# Mutating a nanobody against an acidic face of SdhE

A surface crowded with carboxylates poses a chemical problem. Its aspartates and glutamates are well solvated, and a binder that covers them must compensate for the water it displaces, while also fitting the nonpolar side chains that lie between them. The largely helical site studied here, on the FAD assembly factor SdhE from Alphaproteobacteria, had this mixed character.

Target sequence: MRAWHRGTKEMDLILGGFVDRHAETLADGELDALEALMEEPDQDLYRWVSGAEAVPARHRPMVERIARDFGLSPDH

Starting nanobody (VHH): QVKLEESGGGSVQTGGSLRLTCAASGRTSGLFGMGWFRQAPGKEREFVSGILRSRKGTGYADSVKGRFTISRDNAKNTVDLQMNSLKPEDTAIYYCAAARYVRGIFDPERVDYWGQGTQVTVSS

Predicted starting complex, target first:
Amino acid sequence: MRAWHRGTKEMDLILGGFVDRHAETLADGELDALEALMEEPDQDLYRWVSGAEAVPARHRPMVERIARDFGLSPDH
Amino acid sequence: QVKLEESGGGSVQTGGSLRLTCAASGRTSGLFGMGWFRQAPGKEREFVSGILRSRKGTGYADSVKGRFTISRDNAKNTVDLQMNSLKPEDTAIYYCAAARYVRGIFDPERVDYWGQGTQVTVSS
Repeated sequence: MRAWHRGTKEMDLILGGFVDRHAETLADGELDALEALMEEPDQDLYRWVSGAEAVPARHRPMVERIARDFGLSPDH
Repeated sequence: QVKLEESGGGSVQTGGSLRLTCAASGRTSGLFGMGWFRQAPGKEREFVSGILRSRKGTGYADSVKGRFTISRDNAKNTVDLQMNSLKPEDTAIYYCAAARYVRGIFDPERVDYWGQGTQVTVSS
């Protein structure tokens, strides 16, 4: 079993919604950071975005941005 | 709000080559994964190849490694699949795929956008 099989439904909603709202206005460096974050396991992403686990420093700026966006709109 | 258009399909003999191109239009900045799936008659749609927005990550199905090469041009919003040393087993409809989540191009259920498909036929 590989670590990259299908992620959770929750991460699809969070990341899909964030990308739909912001990807066209993110700078290239921000898009690079988002890509790097997306390569992490879905379980870690969910725990970081939800606040259940401390965010690694390398990902903190992007995770904080996603968490603010998600926490304000439950209908993504 | 993303449209994917494939081109370059056709018929060739065993050992031949084809180059498929997928052009993306619309809101393309969020397409972190792009790639190709294929479906032969009577079979399920299967992953062929994928590439990340950064082009640092590429993936290939074992059956095509060493014969197919994927590339991506973000300025043109295109993804190409160079298919060399074609075999009759490569005969299928080839679909361009794009996903807002980088791992989504490995799982057809997580692909966000599909092209119409282009036929590739490899004769003996």

All structures were predicted, and every binding outcome rests on computed assessments of their interfaces, not on measurement. Residues are numbered sequentially along each chain, without an antibody numbering scheme.

In the starting model, the nanobody's CDR1 loop lay along the target from Val19 to Met38, CDR2 faced Asp28 to Glu35, and CDR3 reached across to Asp12 and Asp42. Each design added mutations to the running best, initially this starting nanobody, and was compared with it.

## Design 1: Phe32→Trp and Tyr101→His

In silico, the affinity of the Phe32→Trp, Tyr101→His variant declined relative to the running best. The binder's Phe32, in CDR1, had packed against target Val19, Leu31, Leu34, Glu35 and Met38. Its Tyr101, in CDR3, had touched target Leu15 and Met38 and hydrogen-bonded to Asp42. The variant could not be placed reliably. A bulkier indole or a more polar imidazole might have been responsible, but the two were not separated.

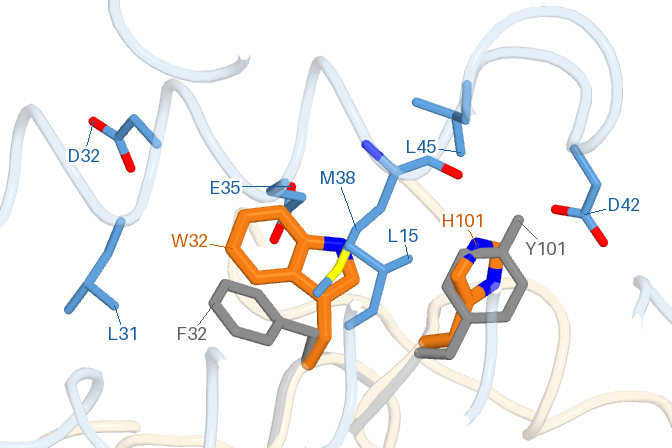
Phe32→Trp and Tyr101→His laid onto the earlier pose near target Leu15, Leu31, Met38 and Asp42, with old side chains gray, new ones orange and target residues blue. Here and below, any dashes link polar atoms that lie close in one sampled model; a bond that most other predictions lack is treated as absent in the text.

## Design 2: Tyr101→Ser, Val102→Tyr and Arg110→Trp

With Tyr101→Ser, Val102→Tyr and Arg110→Trp in CDR3, the complex was predicted to be less stable. The binder's Val102 had rested on target Met38 and Glu39, and its Arg110 had formed salt bridges with Asp12 and Asp42. No dependable binding mode emerged. Losing both the ring at 101 and a positive charge could have been costly, although no single mutation could be blamed.

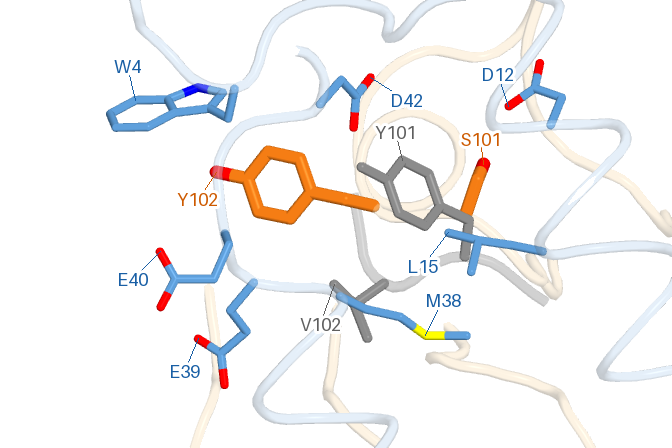
Val102→Tyr and Tyr101→Ser laid onto the earlier pose near target Leu15, Met38, Glu39 and Asp42.

## Design 3: Arg53→Tyr

The computed effect of Arg53→Tyr on binding was detrimental. In CDR2, the binder's Arg53 had paired with target Asp28 and Asp32, lain against Leu31 and hydrogen-bonded to Glu35 through its backbone. With tyrosine, the binder's placement became uncertain. A phenol can pack and donate a hydrogen bond, but it lacks the positive charge that probably suited this acidic stretch.

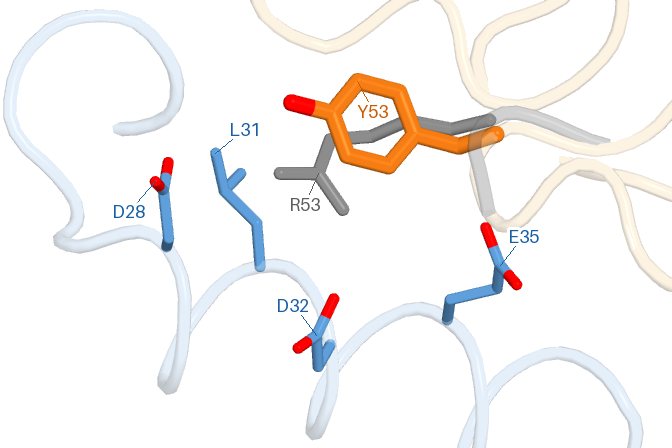
Arg53→Tyr laid onto the earlier pose beside target Asp28, Leu31, Asp32 and Glu35.

## Design 4: Glu109→Asp

The Glu109→Asp variant's modelled affinity was on par with the running best. This CDR3 position made no lasting contact with the target before or after shortening, and its charge was preserved. Elsewhere, the binder's Arg53 lost its salt bridge to target Asp28, suggesting that this particular pairing was dispensable.

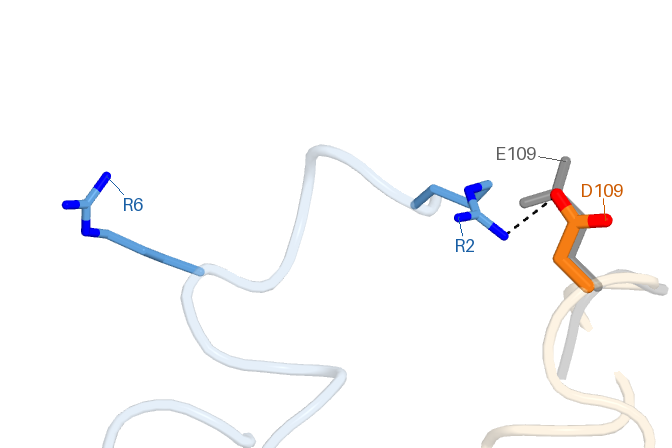
Glu109→Asp with target Arg2 and Arg6.

## Design 5: Arg53→Val

Once the binder acquired Arg53→Val, the complex was expected to be less stable, and the model gave no trustworthy orientation. Valine is short and neutral, and cannot replace arginine's salt bridges to target Asp28 and Asp32. Since both an aromatic and an aliphatic replacement had fared worse, the position appeared to favor a long, positively charged side chain.

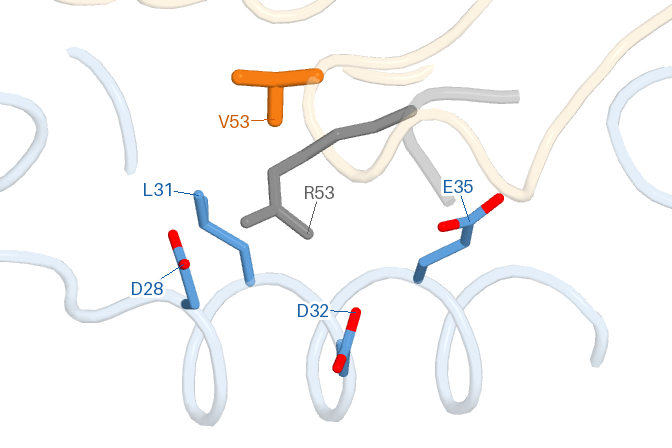
Arg53→Val beside target Asp28, Leu31, Asp32 and Glu35.

## Design 6: Phe32→Tyr

Phe32→Tyr had an unfavorable effect on predicted binding. The mutation added only a hydroxyl to the binder's ring, yet the complex was no longer well defined. Phenylalanine had sat among target Val19, Leu31, Leu34 and Met38, so the hydroxyl may have lacked either room or a partner to repay its desolvation.

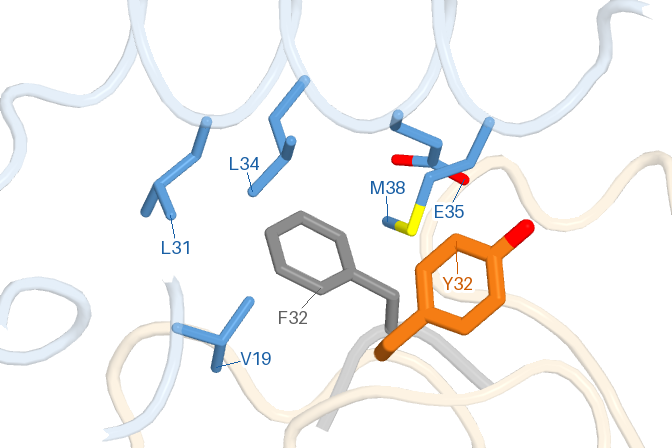
Phe32→Tyr among target Val19, Leu31, Leu34, Glu35 and Met38.

## Design 7: Phe32→Met and Arg103→Asn

Computed affinity fell below the running best with Phe32→Met and Arg103→Asn, and no reliable geometry remained. Methionine kept the binder's position 32 nonpolar but exchanged a flat ring for a flexible chain. Asparagine removed a positive charge from CDR3, where Arg103 had hydrogen-bonded to the backbone of target Glu39. Either change could have contributed.

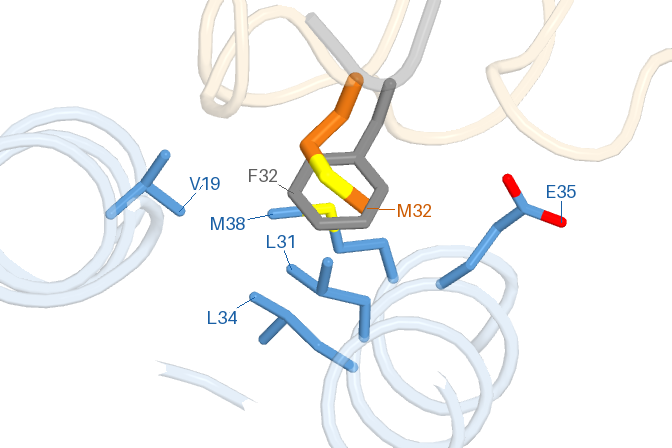
Phe32→Met among target Val19, Leu31, Leu34 and Met38.

## Design 8: Asp107→Glu

With Asp107→Glu, the complex was predicted to be about as stable as before. The binder's Asp107, in CDR3, had only grazed target Arg6, and the longer glutamate made no persistent contact. Extra reach evidently did not turn these opposite charges into a useful pair. The starting nanobody remained the running best.

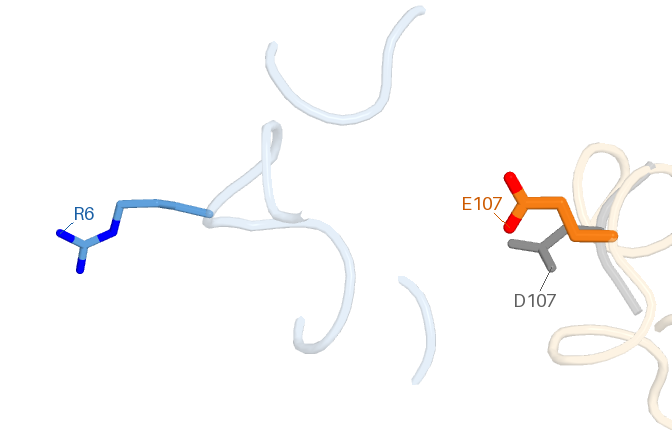
Asp107→Glu with target Arg6.

## Design 9: Tyr101→Ile

The modelled effect of Tyr101→Ile on binding was favorable. The binder gave up tyrosine's contacts with target Met38 and Asp42, including the hydrogen bond, while isoleucine packed against Leu15 and Gly16. Nearby, binder Arg103 gained a salt bridge to target Asp12, and binder Arg100 stopped packing against Asp20. A compact hydrophobic side chain may have let CDR3 settle better, outweighing the lost hydrogen bond. Ile101 was carried forward.

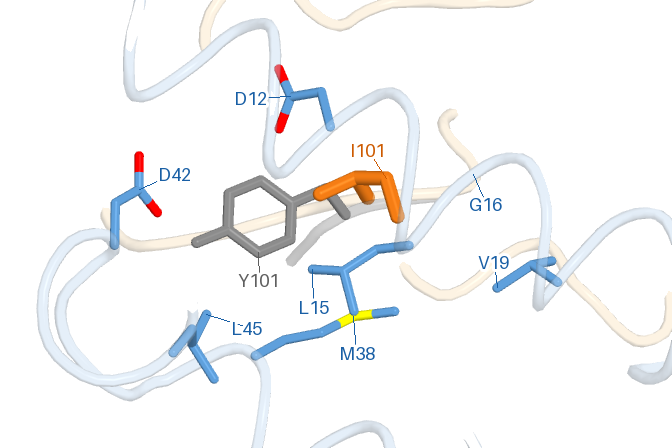
Tyr101→Ile near target Leu15, Gly16, Met38 and Asp42.

## Design 10: Arg103→Lys

In silico, the Arg103→Lys variant roughly matched the affinity of the running best. The binder's arginine had bridged target Asp12 and Asp42 and leaned on Met38. Lysine kept the Asp42 and Met38 contacts, but traded Asp12 for hydrogen bonds to the backbone of Met38 and Glu40. The exchange seemed to balance, and the mutation was not retained at this stage.

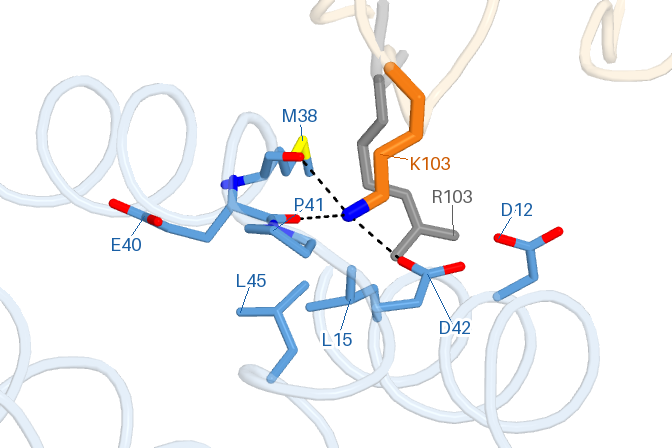
Arg103→Lys near target Asp12, Met38, Glu40 and Asp42.

## Design 11: Gly33→Ala

Given Gly33→Ala, the binder was predicted to form a more stable complex. Neither residue at this CDR1 position held a steady contact with the target, so contacts did not explain the gain. Alanine restricts the backbone more than glycine and might have steadied the neighboring Phe32. Ala33 joined Ile101 in the running best.

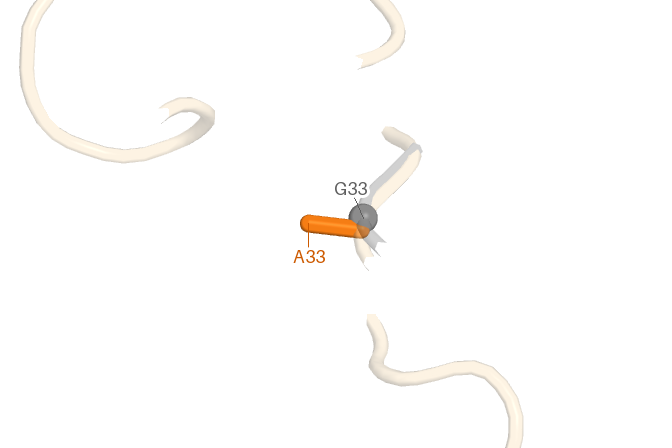
Gly33→Ala, with no target residue close enough to be drawn.

## Design 12: Ser29→Tyr, Phe32→Trp and Arg110→Ile

Together, Ser29→Tyr, Phe32→Trp and Arg110→Ile were strongly detrimental to computed binding. The binder's Ser29, in CDR1, had fitted against target Ala23 and Glu24 and hydrogen-bonded to the latter, while its Arg110 had paired with Asp12. The variant found no convincing position on the target. Enlarging two closely packed residues while deleting a salt bridge offered several possible causes, none isolated.

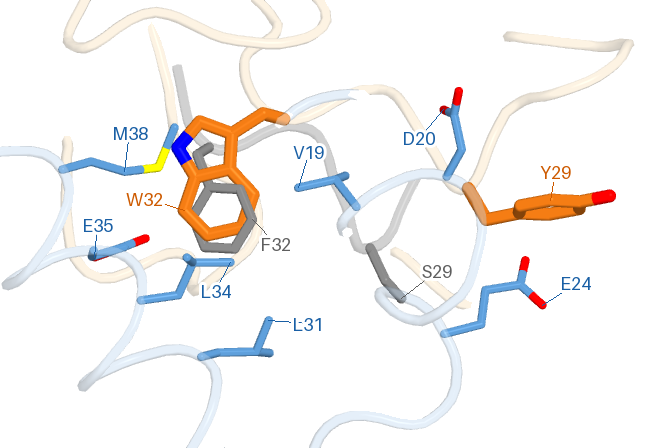
Phe32→Trp and Ser29→Tyr near target Val19, Glu24, Leu31 and Met38.

## Design 13: Ile101→Asn

The Ile101→Asn variant's predicted affinity declined relative to the running best. In that model, the binder's isoleucine had packed against target Asp12 and Met38. Asparagine replaced this packing with a hydrogen bond to Asp12, and binder Arg103 gained one to the backbone of target Glu40. As the earlier replacement of tyrosine had suggested, nonpolar fit seemed to matter more at 101 than hydrogen bonding.

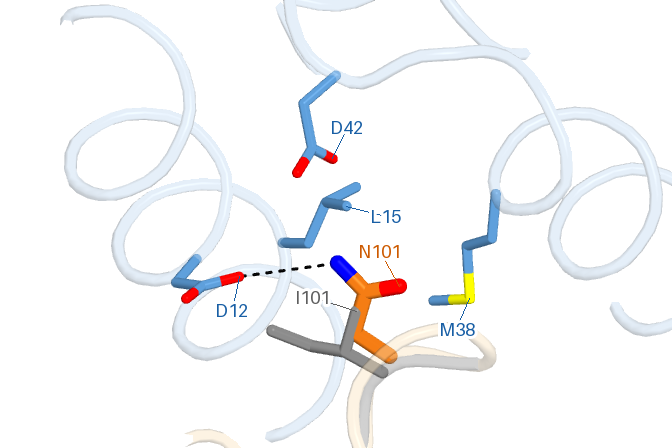
Ile101→Asn near target Asp12, Leu15, Met38 and Asp42.

## Design 14: Val102→Thr and Arg103→Lys

With Val102→Thr and Arg103→Lys, the modelled complex became more stable. Threonine, similar in shape to valine, preserved the binder's packing on target Met38 and added a hydrogen bond to Glu39. The binder's Arg103 had by now only brushed target Glu40 and Asp42, whereas lysine lay against Glu39, hydrogen-bonded to the Glu40 backbone and formed a salt bridge with Asp42. Lysine alone had been neutral, but before Ala33 was present, so the credit could not be divided. Both mutations were kept.

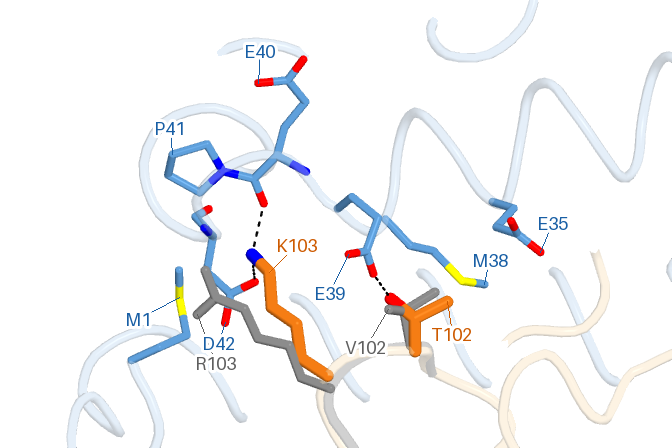
Arg103→Lys and Val102→Thr near target Met38, Glu39, Glu40 and Asp42.

## Design 15: Ser29→Ala, Gly57→Pro and Ala99→Ser

The combined effect of Ser29→Ala, Gly57→Pro and Ala99→Ser on predicted binding was favorable. The binder's Ala29 lost the side-chain hydrogen bond to target Glu24 but kept the backbone one, along with the packing on Ala23 and Glu24. Binder positions 57, in CDR2, and 99, in CDR3, had no steady target contact before or after. The contacts thus left the gain unexplained, although proline might have stiffened its loop. All three mutations were carried forward.

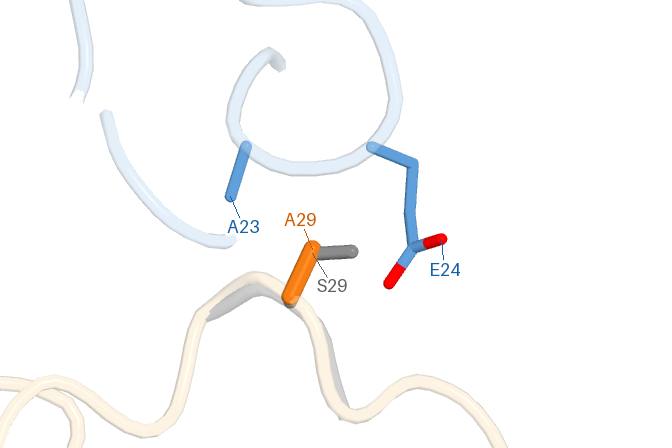
Ser29→Ala beside target Ala23 and Glu24.

## Design 16: Phe32→Arg

In silico, the affinity of the Phe32→Arg variant fell far below the running best, and its placement on the target was unresolved. Although target Glu35 was close, the binder's phenylalanine had mostly nonpolar neighbors. Burying a guanidinium group among them would probably be expensive, even on an acidic protein.

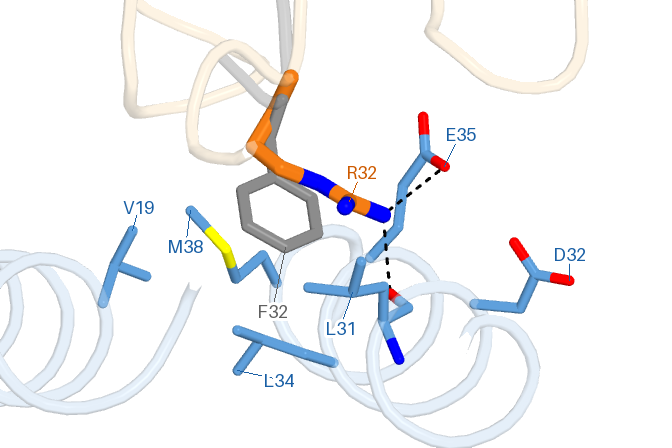
Phe32→Arg near target Val19, Leu31, Leu34, Glu35 and Met38.

## Design 17: Phe32→Pro

With Phe32→Pro, the complex was expected to be much less stable. Proline still touched target Val19 and Met38 but no longer reached Leu31, Leu34 or Glu35. The binder also lost the packing of Ala29 on target Ala23 and of Leu52 on target Glu39, and a new salt bridge from its Arg27 to target Asp20 did not compensate. The small ring probably underfilled the site and may have distorted CDR1.

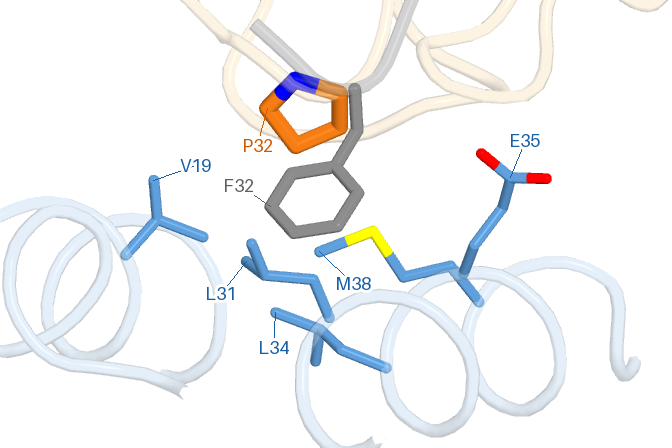
Phe32→Pro among target Val19, Leu31, Leu34, Glu35 and Met38.

## The resulting nanobody

Design 15 was the best overall, carrying Ser29→Ala, Gly33→Ala, Gly57→Pro, Ala99→Ser, Tyr101→Ile, Val102→Thr and Arg103→Lys. Its interface was modelled with confidence, and its predicted binding was far better than at the start.

Final sequence: QVKLEESGGGSVQTGGSLRLTCAASGRTAGLFAMGWFRQAPGKEREFVSGILRSRKPTGYADSVKGRFTISRDNAKNTVDLQMNSLKPEDTAIYYCAASRITKGIFDPERVDYWGQGTQVTVSS

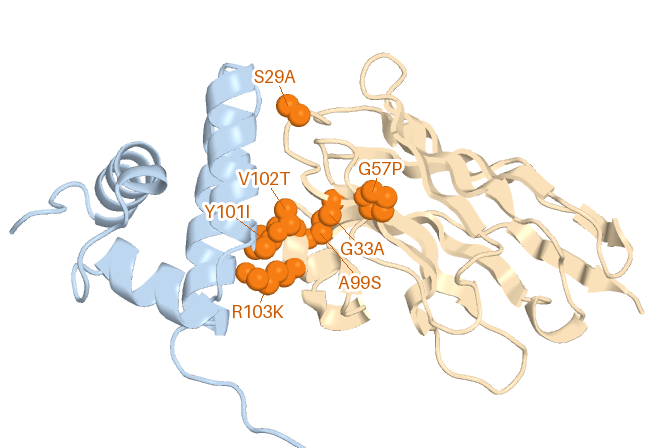
The whole final complex, with the target pale blue, the binder pale orange and side chains that differ from the start as orange spheres.

## What this target wants from a binder

The predictions favored a nonpolar anchor surrounded by charged and hydrogen-bonding groups. The anchor was binder Phe32, set among target Val19, Leu31, Leu34 and Met38. At binder position 101, isoleucine was preferred to tyrosine or asparagine, and it finally lay against target Asp12 and Leu15. Beside it, binder Thr102 combined packing on target Met38 with a hydrogen bond to Glu39.

Around these, the favored design paired binder Arg53 with target Asp32, Arg100 with Asp20, Lys103 with Asp42, and Arg110 with Asp12 and Asp42. Of these positive charges, only that at 53 was removed in isolation. The binder's backbone hydrogen-bonded to target Glu24 from positions 28 and 29, and to Glu35 from 53 and 54. A small residue sufficed at binder position 29, and alanine was preferred to glycine at 33.

The predictions argued against a hydroxyl, a charge or a proline at binder position 32, a neutral replacement for Arg53, and trading the packing at 101 for a hydrogen bond.